The target is a Fur family transcriptional regulator from Sulfobacillus.

Target sequence: MNQRGVSAESLLREKGLRVTAQRRMVLQYLLDHEGSHFTADQVRDALLPLLPELAKGTMYKTLQDLTAVNIVELLPTPQGYALYGLRLKPHQHFYCVACHGWFDVQPNNVEALTFDAPGFVIETVDVTLRGLCPACAKQNTLSTAARAEHKAF

Starting binder sequence: MEYLEELDEESAERFYREMGELMARPGGRAFAREMHRAYRRGPDPEDWFNDPEDEAWFYAVLYYYLRMEGDEEEAREIARRYREVARRIRRQ

Modelled complex:
């Protein structure tokens, strides 16, 4: 059950996509795991018990179709592979350089994100923060005891 | 974008806008690269598709990507596979 109460079928129809089994099942999986990001292989592996005919290439086509209508976002990672997740609400990302985790973050004040870009029409803003997640930041403080690491950066 | 005309004129009309939009989108190159990695790691891609239309699309994406990367030898092999699928589609 997704956190929005929105069915995969209704969202597909709203975006003008024909409802197919693979589209519905992939989108339902992402709706049930809102806030998380997955590789194509991870999603397919999770769905194979329920949809054994889900071919690997069909998985890529399905993700592309959902991405093209902005239901799904594609997040390219520094490691060179792609992650997929829902794009139903605006959000930004944080990458932890220590644990390599990806986190959804929200700006405290969206109106404060302004740019010196005279004459430009800005259609989207995508922000990725890099640093240490809370767990890694706490571990770093404890393990490095301020004397050894504060000059390294 | 003219790479698809090298496959054939029908393919250019069919996929041209989709491939251009895909490659211009943030992450589009990463998407194509991931598909290419999957192609190289896995068994014959024919076992990966239930619909020859999806197979044709897959090869068109790979062809476009490989031409952009300058890998013309692999691009020629993908073009061969694409044309085999296209013939199957036309027989239906």
């Amino acid at each position: 059950m997704n956190q929005r109460g929105v069915s995969a079928e209704s969202l597909l129809r709203e975006k003008g996509l024909r409802v197919t089994a693979q589209r519905r099942m992939v989108l339902q999986y992402l709706l049930d795991h809102e806030g998380s990001h997955f590789t194509a292989d991870q999603v397919r592996d999770a769905l194979l018990p329920l949809l054994p005919e889900l071919a690997k290439g069909t998985m890529y086509k399905t993700l592309q179709d959902l991405t093209a209508v902005n239901i799904v976002e594609l997040l390219p990672t520094p490691q060179g592979y792609a992650l997929y997740g829902l794009r139903l609400k605006p959000h930004q990302h944080f990458y932890c350089v220590a644990c390599h985790g990806w986190f959804d973050v929200q700006p405290n004040n969206v109106e404060a994100l302004t740019f010196d870009a005279p004459g430009f029409v800005i259609e989207t803003v995508d922000v990725t923060l890099r640093g240490l997640c809370p767990a890694c930041a706490k571990q770093n403080t404890l393990s490095t005891a301020a004397r050894a690491e504060h000059k390294a950066f | 974008m003219e790479y698809l005309e090298e496959l054939d004129e029908e393919s250019a009309e069919r996929f041209y806008r989709e491939m251009g939009e895909l490659m211009a989108r943030p992450g589009g190159r990463a998407f194509a690269r991931e598909m290419h990695r999957a192609y190289r790691r896995g068994p014959d891609p024919e076992d990966w598709f239930n619909d020859p239309e999806d197979e044709a699309w897959f090869y068109a994406v790979l062809y476009y990507y490989l031409r952009m990367e300058g890998d013309e030898e692999e691009a020629r092999e993908i073009a061969r596979r694409y044309r085999e699928v296209a013939r199957r589609i036309r027989r239906q």

Every structure and outcome here is a computed view of the interface, and none comes from a laboratory measurement.

## Step 1: Positions 25, 34, 48 and 60

Changing the binder's arginine 25 to glutamate, glutamate 34 to histidine, tryptophan 48 to phenylalanine and alanine 60 to glycine is predicted to diminish binding. Originally, Arg25 rests against the target's Thr67, Glu34 against its Tyr60, and Trp48 against its Lys56, with a backbone hydrogen bond to its Gly57. The variant cannot be placed reliably, leaving the cause unclear.

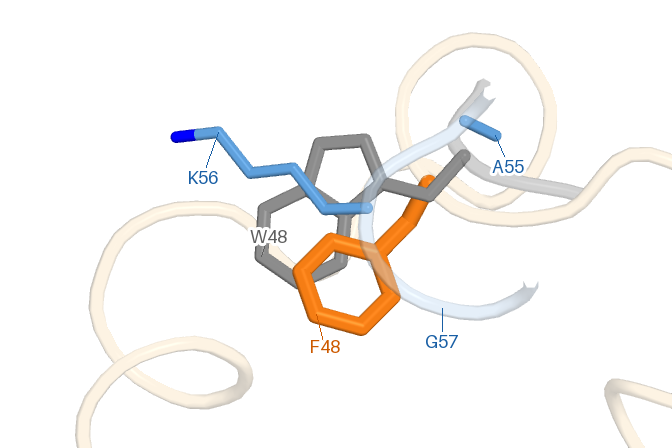
Tryptophan 48 to phenylalanine near the target's Ala55, Lys56 and Gly57, with the old side chain gray, the new one orange and target residues blue. Here and below, any dashes link polar atoms that lie close in one sampled model; the text goes by what most predictions agree on, which may be fewer bonds.

## Step 2: Positions 37 and 54

With arginine 37 to lysine and aspartate 54 to tryptophan, the design comes out far behind the start in the prediction. Arg37 only grazes the target, whereas Asp54, in the binder's fourth helix, lies against the target's Lys61. No dependable pose emerges, but a bulky indole may fit poorly there.

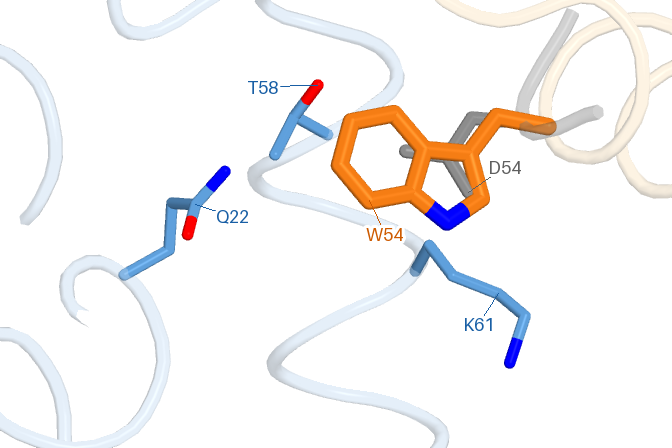
Aspartate 54 to tryptophan beside the target's Gln22, Thr58 and Lys61.

## Step 3: Positions 22 and 25

Leucine 22 to tyrosine and arginine 25 to glutamine are together expected to hurt. Leu22, in the binder's second helix, brushes the target's Gln64, and the loop residue Arg25 meets its Thr67. The variant's placement is uncertain, so neither replacement's contacts can be read.

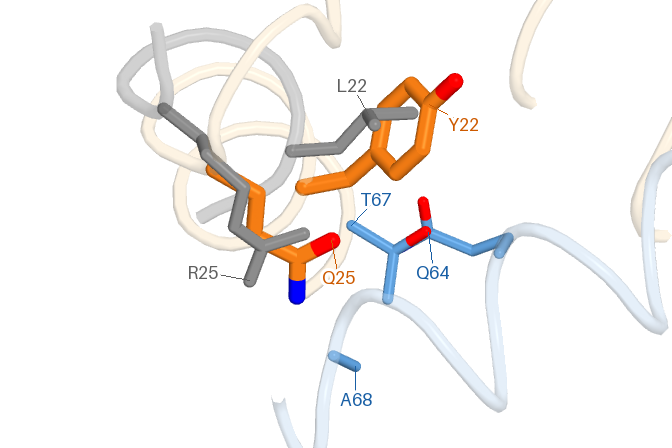
Arginine 25 to glutamine and leucine 22 to tyrosine, overlaid on the earlier design's pose near the target's Gln64, Thr67 and Ala68.

## Step 4: Positions 25 and 50

Arginine 25 to lysine, paired with asparagine 50 to threonine, comes out behind in the prediction. Lys25 keeps the charge but leaves the target's Thr67 and only skims its Ala68, while Thr50 stays marginal. The binder's Glu18 loses both a salt bridge to the target's Lys61 and an unfavorable approach to its Asp65, suggesting that this edge shifts.

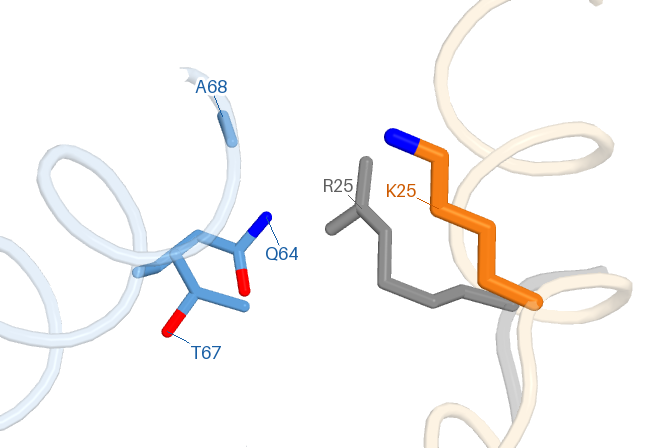
Arginine 25 to lysine near the target's Gln64, Thr67 and Ala68.

## Step 5: Positions 22, 25, 31 and 50

Leucine 22 to arginine, arginine 25 to glutamate, phenylalanine 31 to isoleucine and asparagine 50 to aspartate are predicted to diminish binding sharply. Phe31, in the binder's third helix, fills a largely nonpolar patch formed by the target's Tyr60, Gln64, Leu74 and Tyr84. Short, branched isoleucine may not span it, though no trustworthy pose confirms this.

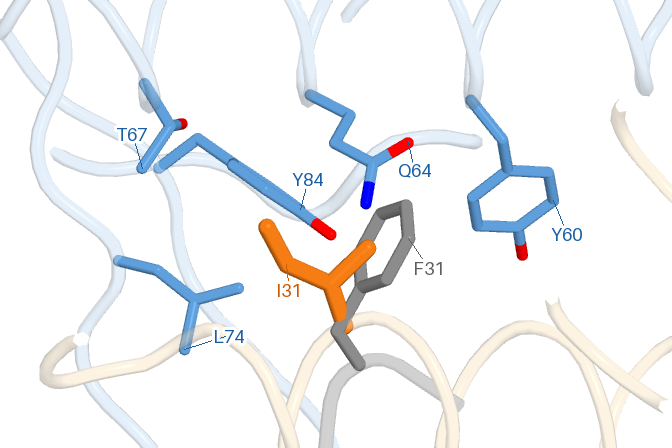
Phenylalanine 31 to isoleucine among the target's Tyr60, Gln64, Thr67, Leu74 and Tyr84.

## Step 6: Positions 22, 31, 34 and 35

Leucine 22 to isoleucine, phenylalanine 31 to leucine, glutamate 34 to serine and methionine 35 to leucine fall far behind in the prediction. The binder's Phe31, Glu34 and Met35 all touch the target's Tyr60. Shortening them together could uncover that ring, but the variant finds no clear placement.

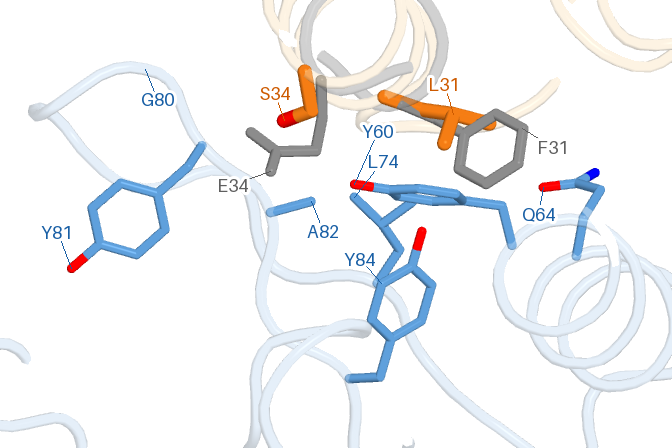
Phenylalanine 31 to leucine and glutamate 34 to serine near the target's Tyr60, Leu74 and Tyr84.

## Step 7: Positions 15 and 31

Phenylalanine 15 to alanine with phenylalanine 31 to methionine is predicted to boost binding, giving a new best design so far. Position 15 has no lasting target contact either way, and Met31 keeps the ring's partners. The binder's Leu22 now settles against the target's Gln64 and its Ala30 against the target's Tyr81 and Ala82, while its Ala38 eases off the target's Tyr60. Flexible methionine may let the helix seat better, although Ala15 could contribute indirectly.

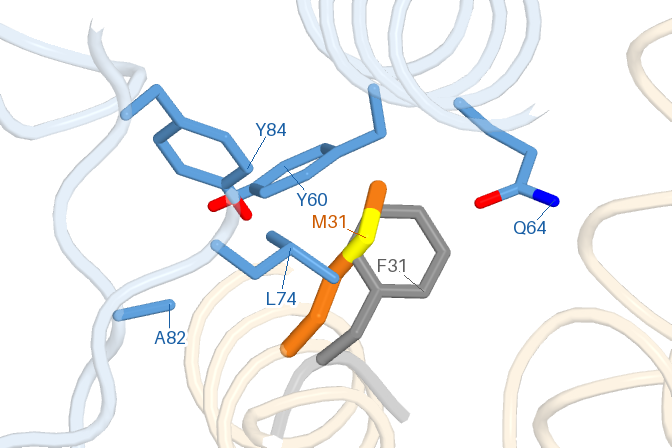
Phenylalanine 31 to methionine among the target's Tyr60, Gln64, Leu74, Ala82 and Tyr84.

## Step 8: Positions 22 and 37

Against that new design, leucine 22 to lysine and arginine 37 to glutamine are expected to hurt badly. Lys22 gives up the target's Gln64, and Gln37 loses a faint touch with its Gln79. The binder's Arg25 also lets go of the target's Thr67 and Asn70, while its Glu34 gains a hydrogen bond to the target's Ala82 backbone. Leucine may have helped seat this edge.

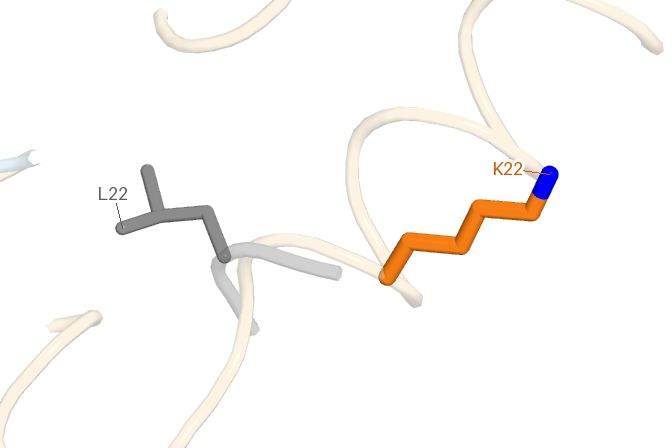
Leucine 22 to lysine, with the old binder overlaid on the new pose and no target residue close enough to draw.

## Step 9: Positions 48 and 57

Tryptophan 48 to leucine and tryptophan 57 to leucine put the design far behind in the prediction. The binder's Trp48 covers the target's Lys56 and Gly57, and its Trp57 spreads over the target's Tyr60, Lys61 and Gln64. The new pose is unresolved, but leucines probably cannot replace such broad, flat surfaces.

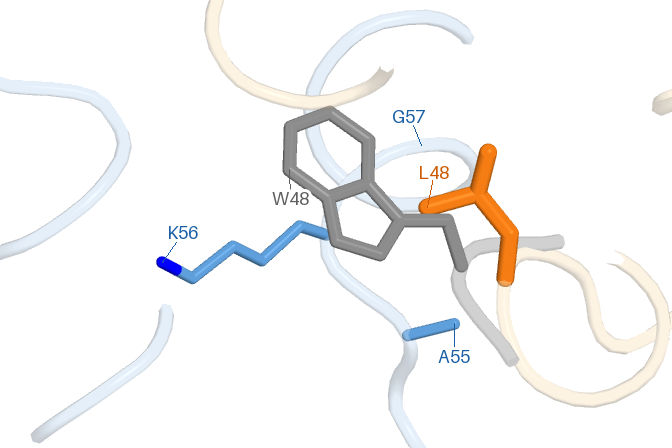
Tryptophan 48 to leucine near the target's Ala55, Lys56 and Gly57.

## Step 10: Positions 31, 34, 52 and 54

Methionine 31 to arginine, glutamate 34 to histidine, proline 52 to leucine and aspartate 54 to alanine are predicted to diminish binding greatly. Pro52 has no regular target partner, but Met31 sits among the target's Tyr60, Leu74 and Tyr84. Burying a charge there is a plausible cost, unconfirmed without a reliable pose.

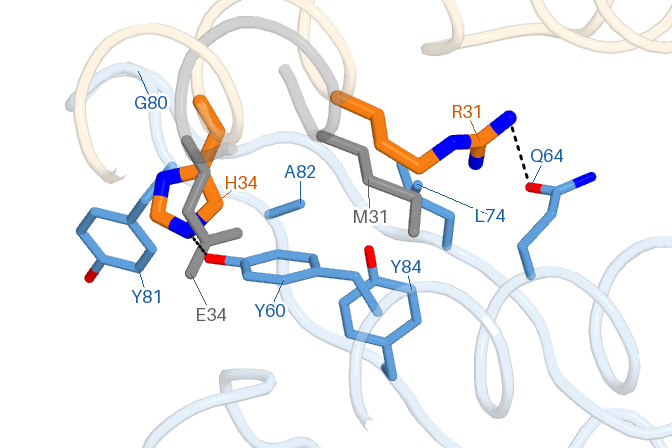
Methionine 31 to arginine and glutamate 34 to histidine near the target's Tyr60, Leu74 and Tyr84.

## Step 11: Positions 38 and 48

Alanine 38 to arginine plus tryptophan 48 to isoleucine is expected to hurt severely, and the binder's placement becomes uncertain. Ala38 lies just within reach of the target's Lys56 and Tyr60, so arginine might bring crowding and charge repulsion. Isoleucine also removes the ring over the target's Gly57.

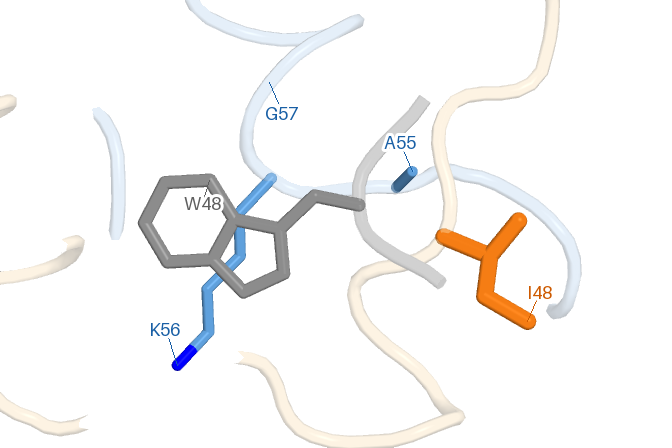
Tryptophan 48 to isoleucine near the target's Ala55, Lys56 and Gly57.

## Step 12: Positions 30, 35, 38 and 49

The prediction leaves alanine 30 to arginine, methionine 35 to leucine, alanine 38 to glycine and phenylalanine 49 to tyrosine far behind. Ala30 nestles against the target's Tyr81 and Ala82, Met35 against its Tyr60, and Phe49 against its Gly57. No firm pose results; arginine may be too large, and glycine may loosen the binder's helix.

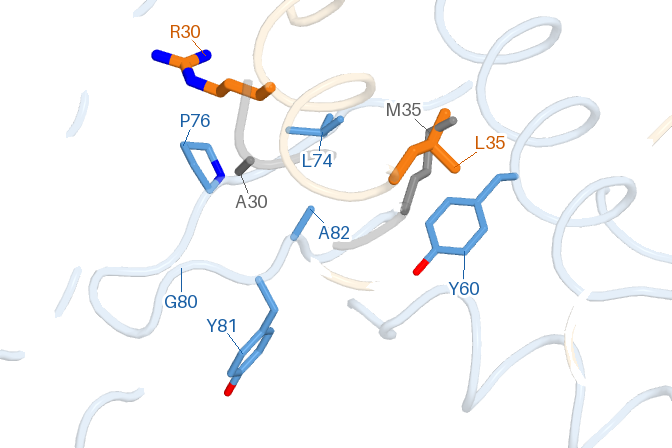
Alanine 30 to arginine and methionine 35 to leucine near the target's Tyr60, Pro76, Tyr81 and Ala82.

## Step 13: Positions 21 and 48

Glutamate 21 to arginine and tryptophan 48 to phenylalanine come out ahead in the prediction and are carried forward. Position 21 stays off the interface. Phe48 still covers the target's Lys56 and Gly57, keeping the backbone hydrogen bond to Gly57 but dropping the one to Thr58. The binder's Gly42 backbone gains a bond to the target's Lys56. The smaller ring may let the loop settle, though it also appears in the unfavorable step 1, and Arg21 may share the credit.

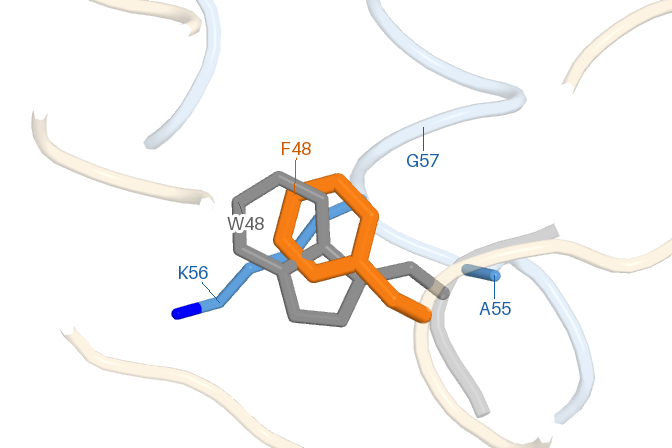
Tryptophan 48 to phenylalanine beside the target's Ala55, Lys56 and Gly57.

## Step 14: Positions 31, 33, 41 and 48

Methionine 31 to phenylalanine, arginine 33 to glutamate, arginine 41 to glutamate and phenylalanine 48 to tryptophan are expected to hurt considerably. Phe31 misses the target's Gln64, and Trp48 trades its Lys56 for its Tyr60. Glu33 cannot donate arginine's hydrogen bond to the target's Gly80 backbone, although the binder's Arg37 takes over. Position 41 remains uninvolved. The binder's Gly42 and Asn50 also lose hydrogen bonds, suggesting a displaced loop.

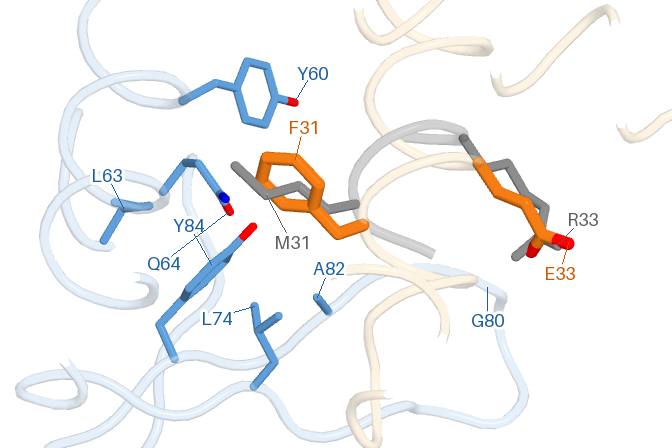
Methionine 31 to phenylalanine and arginine 33 to glutamate near the target's Tyr60, Gln64, Leu74 and Gly80.

## Step 15: Positions 34 and 47

Glutamate 34 to glutamine with aspartate 47 to glutamate is predicted to diminish binding. Gln34 keeps the target's Tyr60 and Tyr81 and adds a hydrogen bond to its Ala82 backbone, while position 47 still only grazes its Ala55. However, the binder's Met31 leaves the target's Tyr60 and its Gly42 releases the target's Lys56, perhaps outweighing the gain.

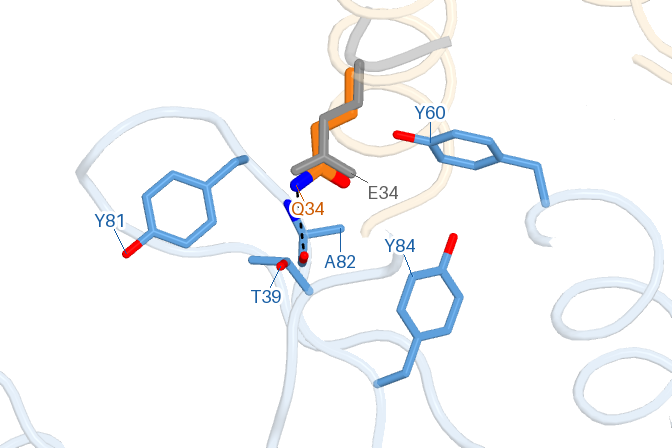
Glutamate 34 to glutamine near the target's Thr39, Tyr60, Tyr81, Ala82 and Tyr84.

## Step 16: Positions 11, 25, 34 and 54

Serine 11 to glutamate, arginine 25 to aspartate, glutamate 34 to glutamine and aspartate 54 to serine are expected to help, and all enter the best design so far. Ser54 retains the target's Lys61 and adds a snug hydrogen bond to its Thr58, replacing one from the binder's Asn50, which now rests on the target's Ala55.

Glu11 makes no steady contact, Asp25 abandons the target's Thr67, and Gln34 keeps only its Tyr81. The binder's Met31 leaves the target's Tyr84, and the bond between binder Gly42 and target Lys56 goes. Serine's compact hydroxyl is the likeliest benefit, though it is not tested alone.

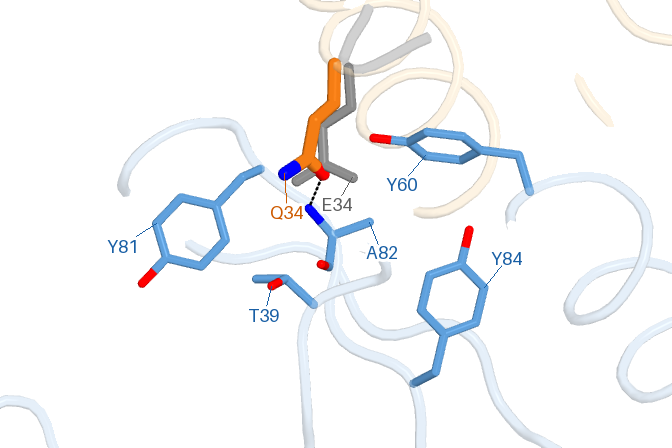
Glutamate 34 to glutamine among the target's Thr39, Tyr60, Tyr81, Ala82 and Tyr84.

## Step 17: Positions 21, 37, 48 and 50

Arginine 21 to tyrosine, arginine 37 to methionine, phenylalanine 48 to leucine and asparagine 50 to glutamate come out far behind in the prediction. Positions 21 and 37 remain clear of the target. Leu48 keeps its backbone bond but no longer covers the target's Lys56 and Gly57. Glu50 still bonds to the target's Gln22 and Ala55 but swaps its Glu53 backbone for that of Leu54. The binder's Ser54 loses the target's Thr58, and its Phe58 the target's Tyr60, so the loop changes seem to spread.

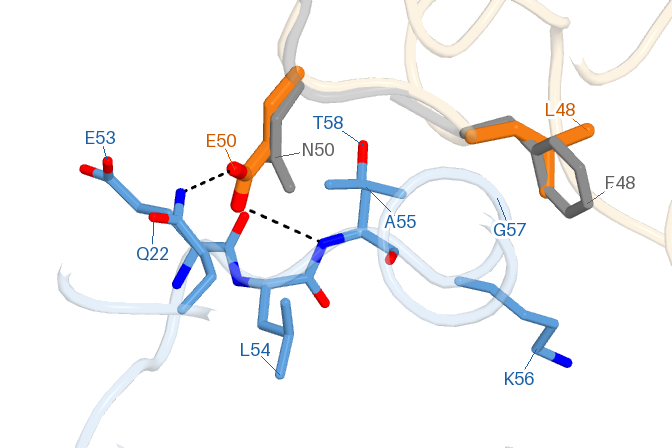
Asparagine 50 to glutamate and phenylalanine 48 to leucine near the target's Gln22 and Glu53 through Thr58.

## Step 18: Positions 27, 30, 33 and 34

Glycine 27 to serine, alanine 30 to isoleucine, arginine 33 to tyrosine and glutamine 34 to phenylalanine are predicted to diminish binding steeply. These positions face the target's strands, with Ala30 tucked against its Pro76, Tyr81 and Ala82, and Arg33 bonded to its Gly80 backbone. Added bulk may push the helix away, but no convincing pose shows it.

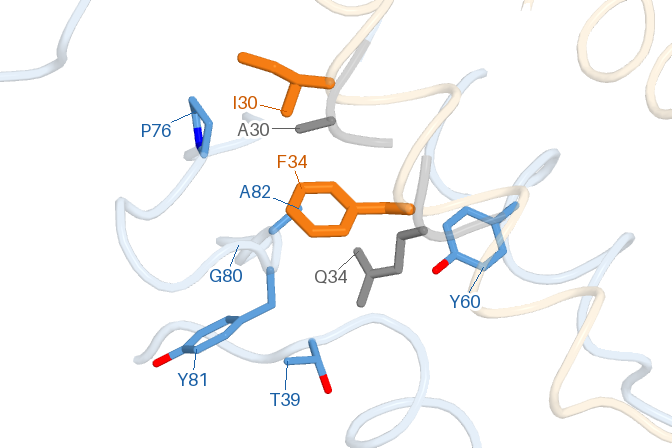
Glutamine 34 to phenylalanine and alanine 30 to isoleucine near the target's Pro76, Gly80, Tyr81 and Ala82.

## The final design and what the target wants

The best design overall comes from step 16 and includes the substitutions of steps 7 and 13. It is predicted to bind far better than the start, with a confidently modelled interface.

Final binder sequence: MEYLEELDEEEAERAYREMGRLMADPGGRAMARQMHRAYRRGPDPEDFFNDPESEAWFYAVLYYYLRMEGDEEEAREIARRYREVARRIRRQ

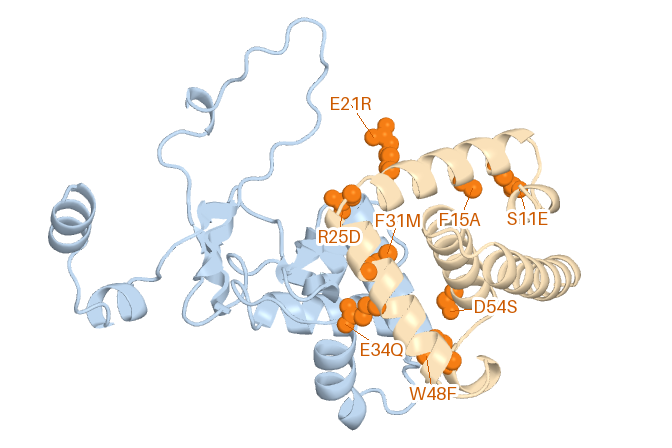
The whole final complex, with the target pale blue, the binder pale orange and side chains that differ from the start as orange spheres.

The predictions favor nonpolar cover around the target's Tyr60, supplied by the binder's Met31, Met35, Trp57 and Phe58. Position 31 does best with a long, flexible, uncharged side chain. Against the target's strands, they favor the binder's Pro26, a small Ala30, Gln34 beside the target's Tyr81, and a hydrogen bond donor such as Arg33 for the target's Gly80 backbone.

Over the target's Gly57, the preference is for aromatic rings, with phenylalanine at binder positions 48 and 49. Next to these, the binder's compact polar Asn50 and Ser54 satisfy the target's Thr58, and Asn50 also reaches the target's Gln22 and the backbone of its Glu53 and Ala55. The contact with the target's Thr67 appears dispensable.

Since substitutions always come in groups, the warnings are inferences. In the binder, the predictions discourage bulk at 30 and 54, branching or charge at 31, aliphatic replacements at 48 and 57, and replacing Leu22, Met35 or Asn50.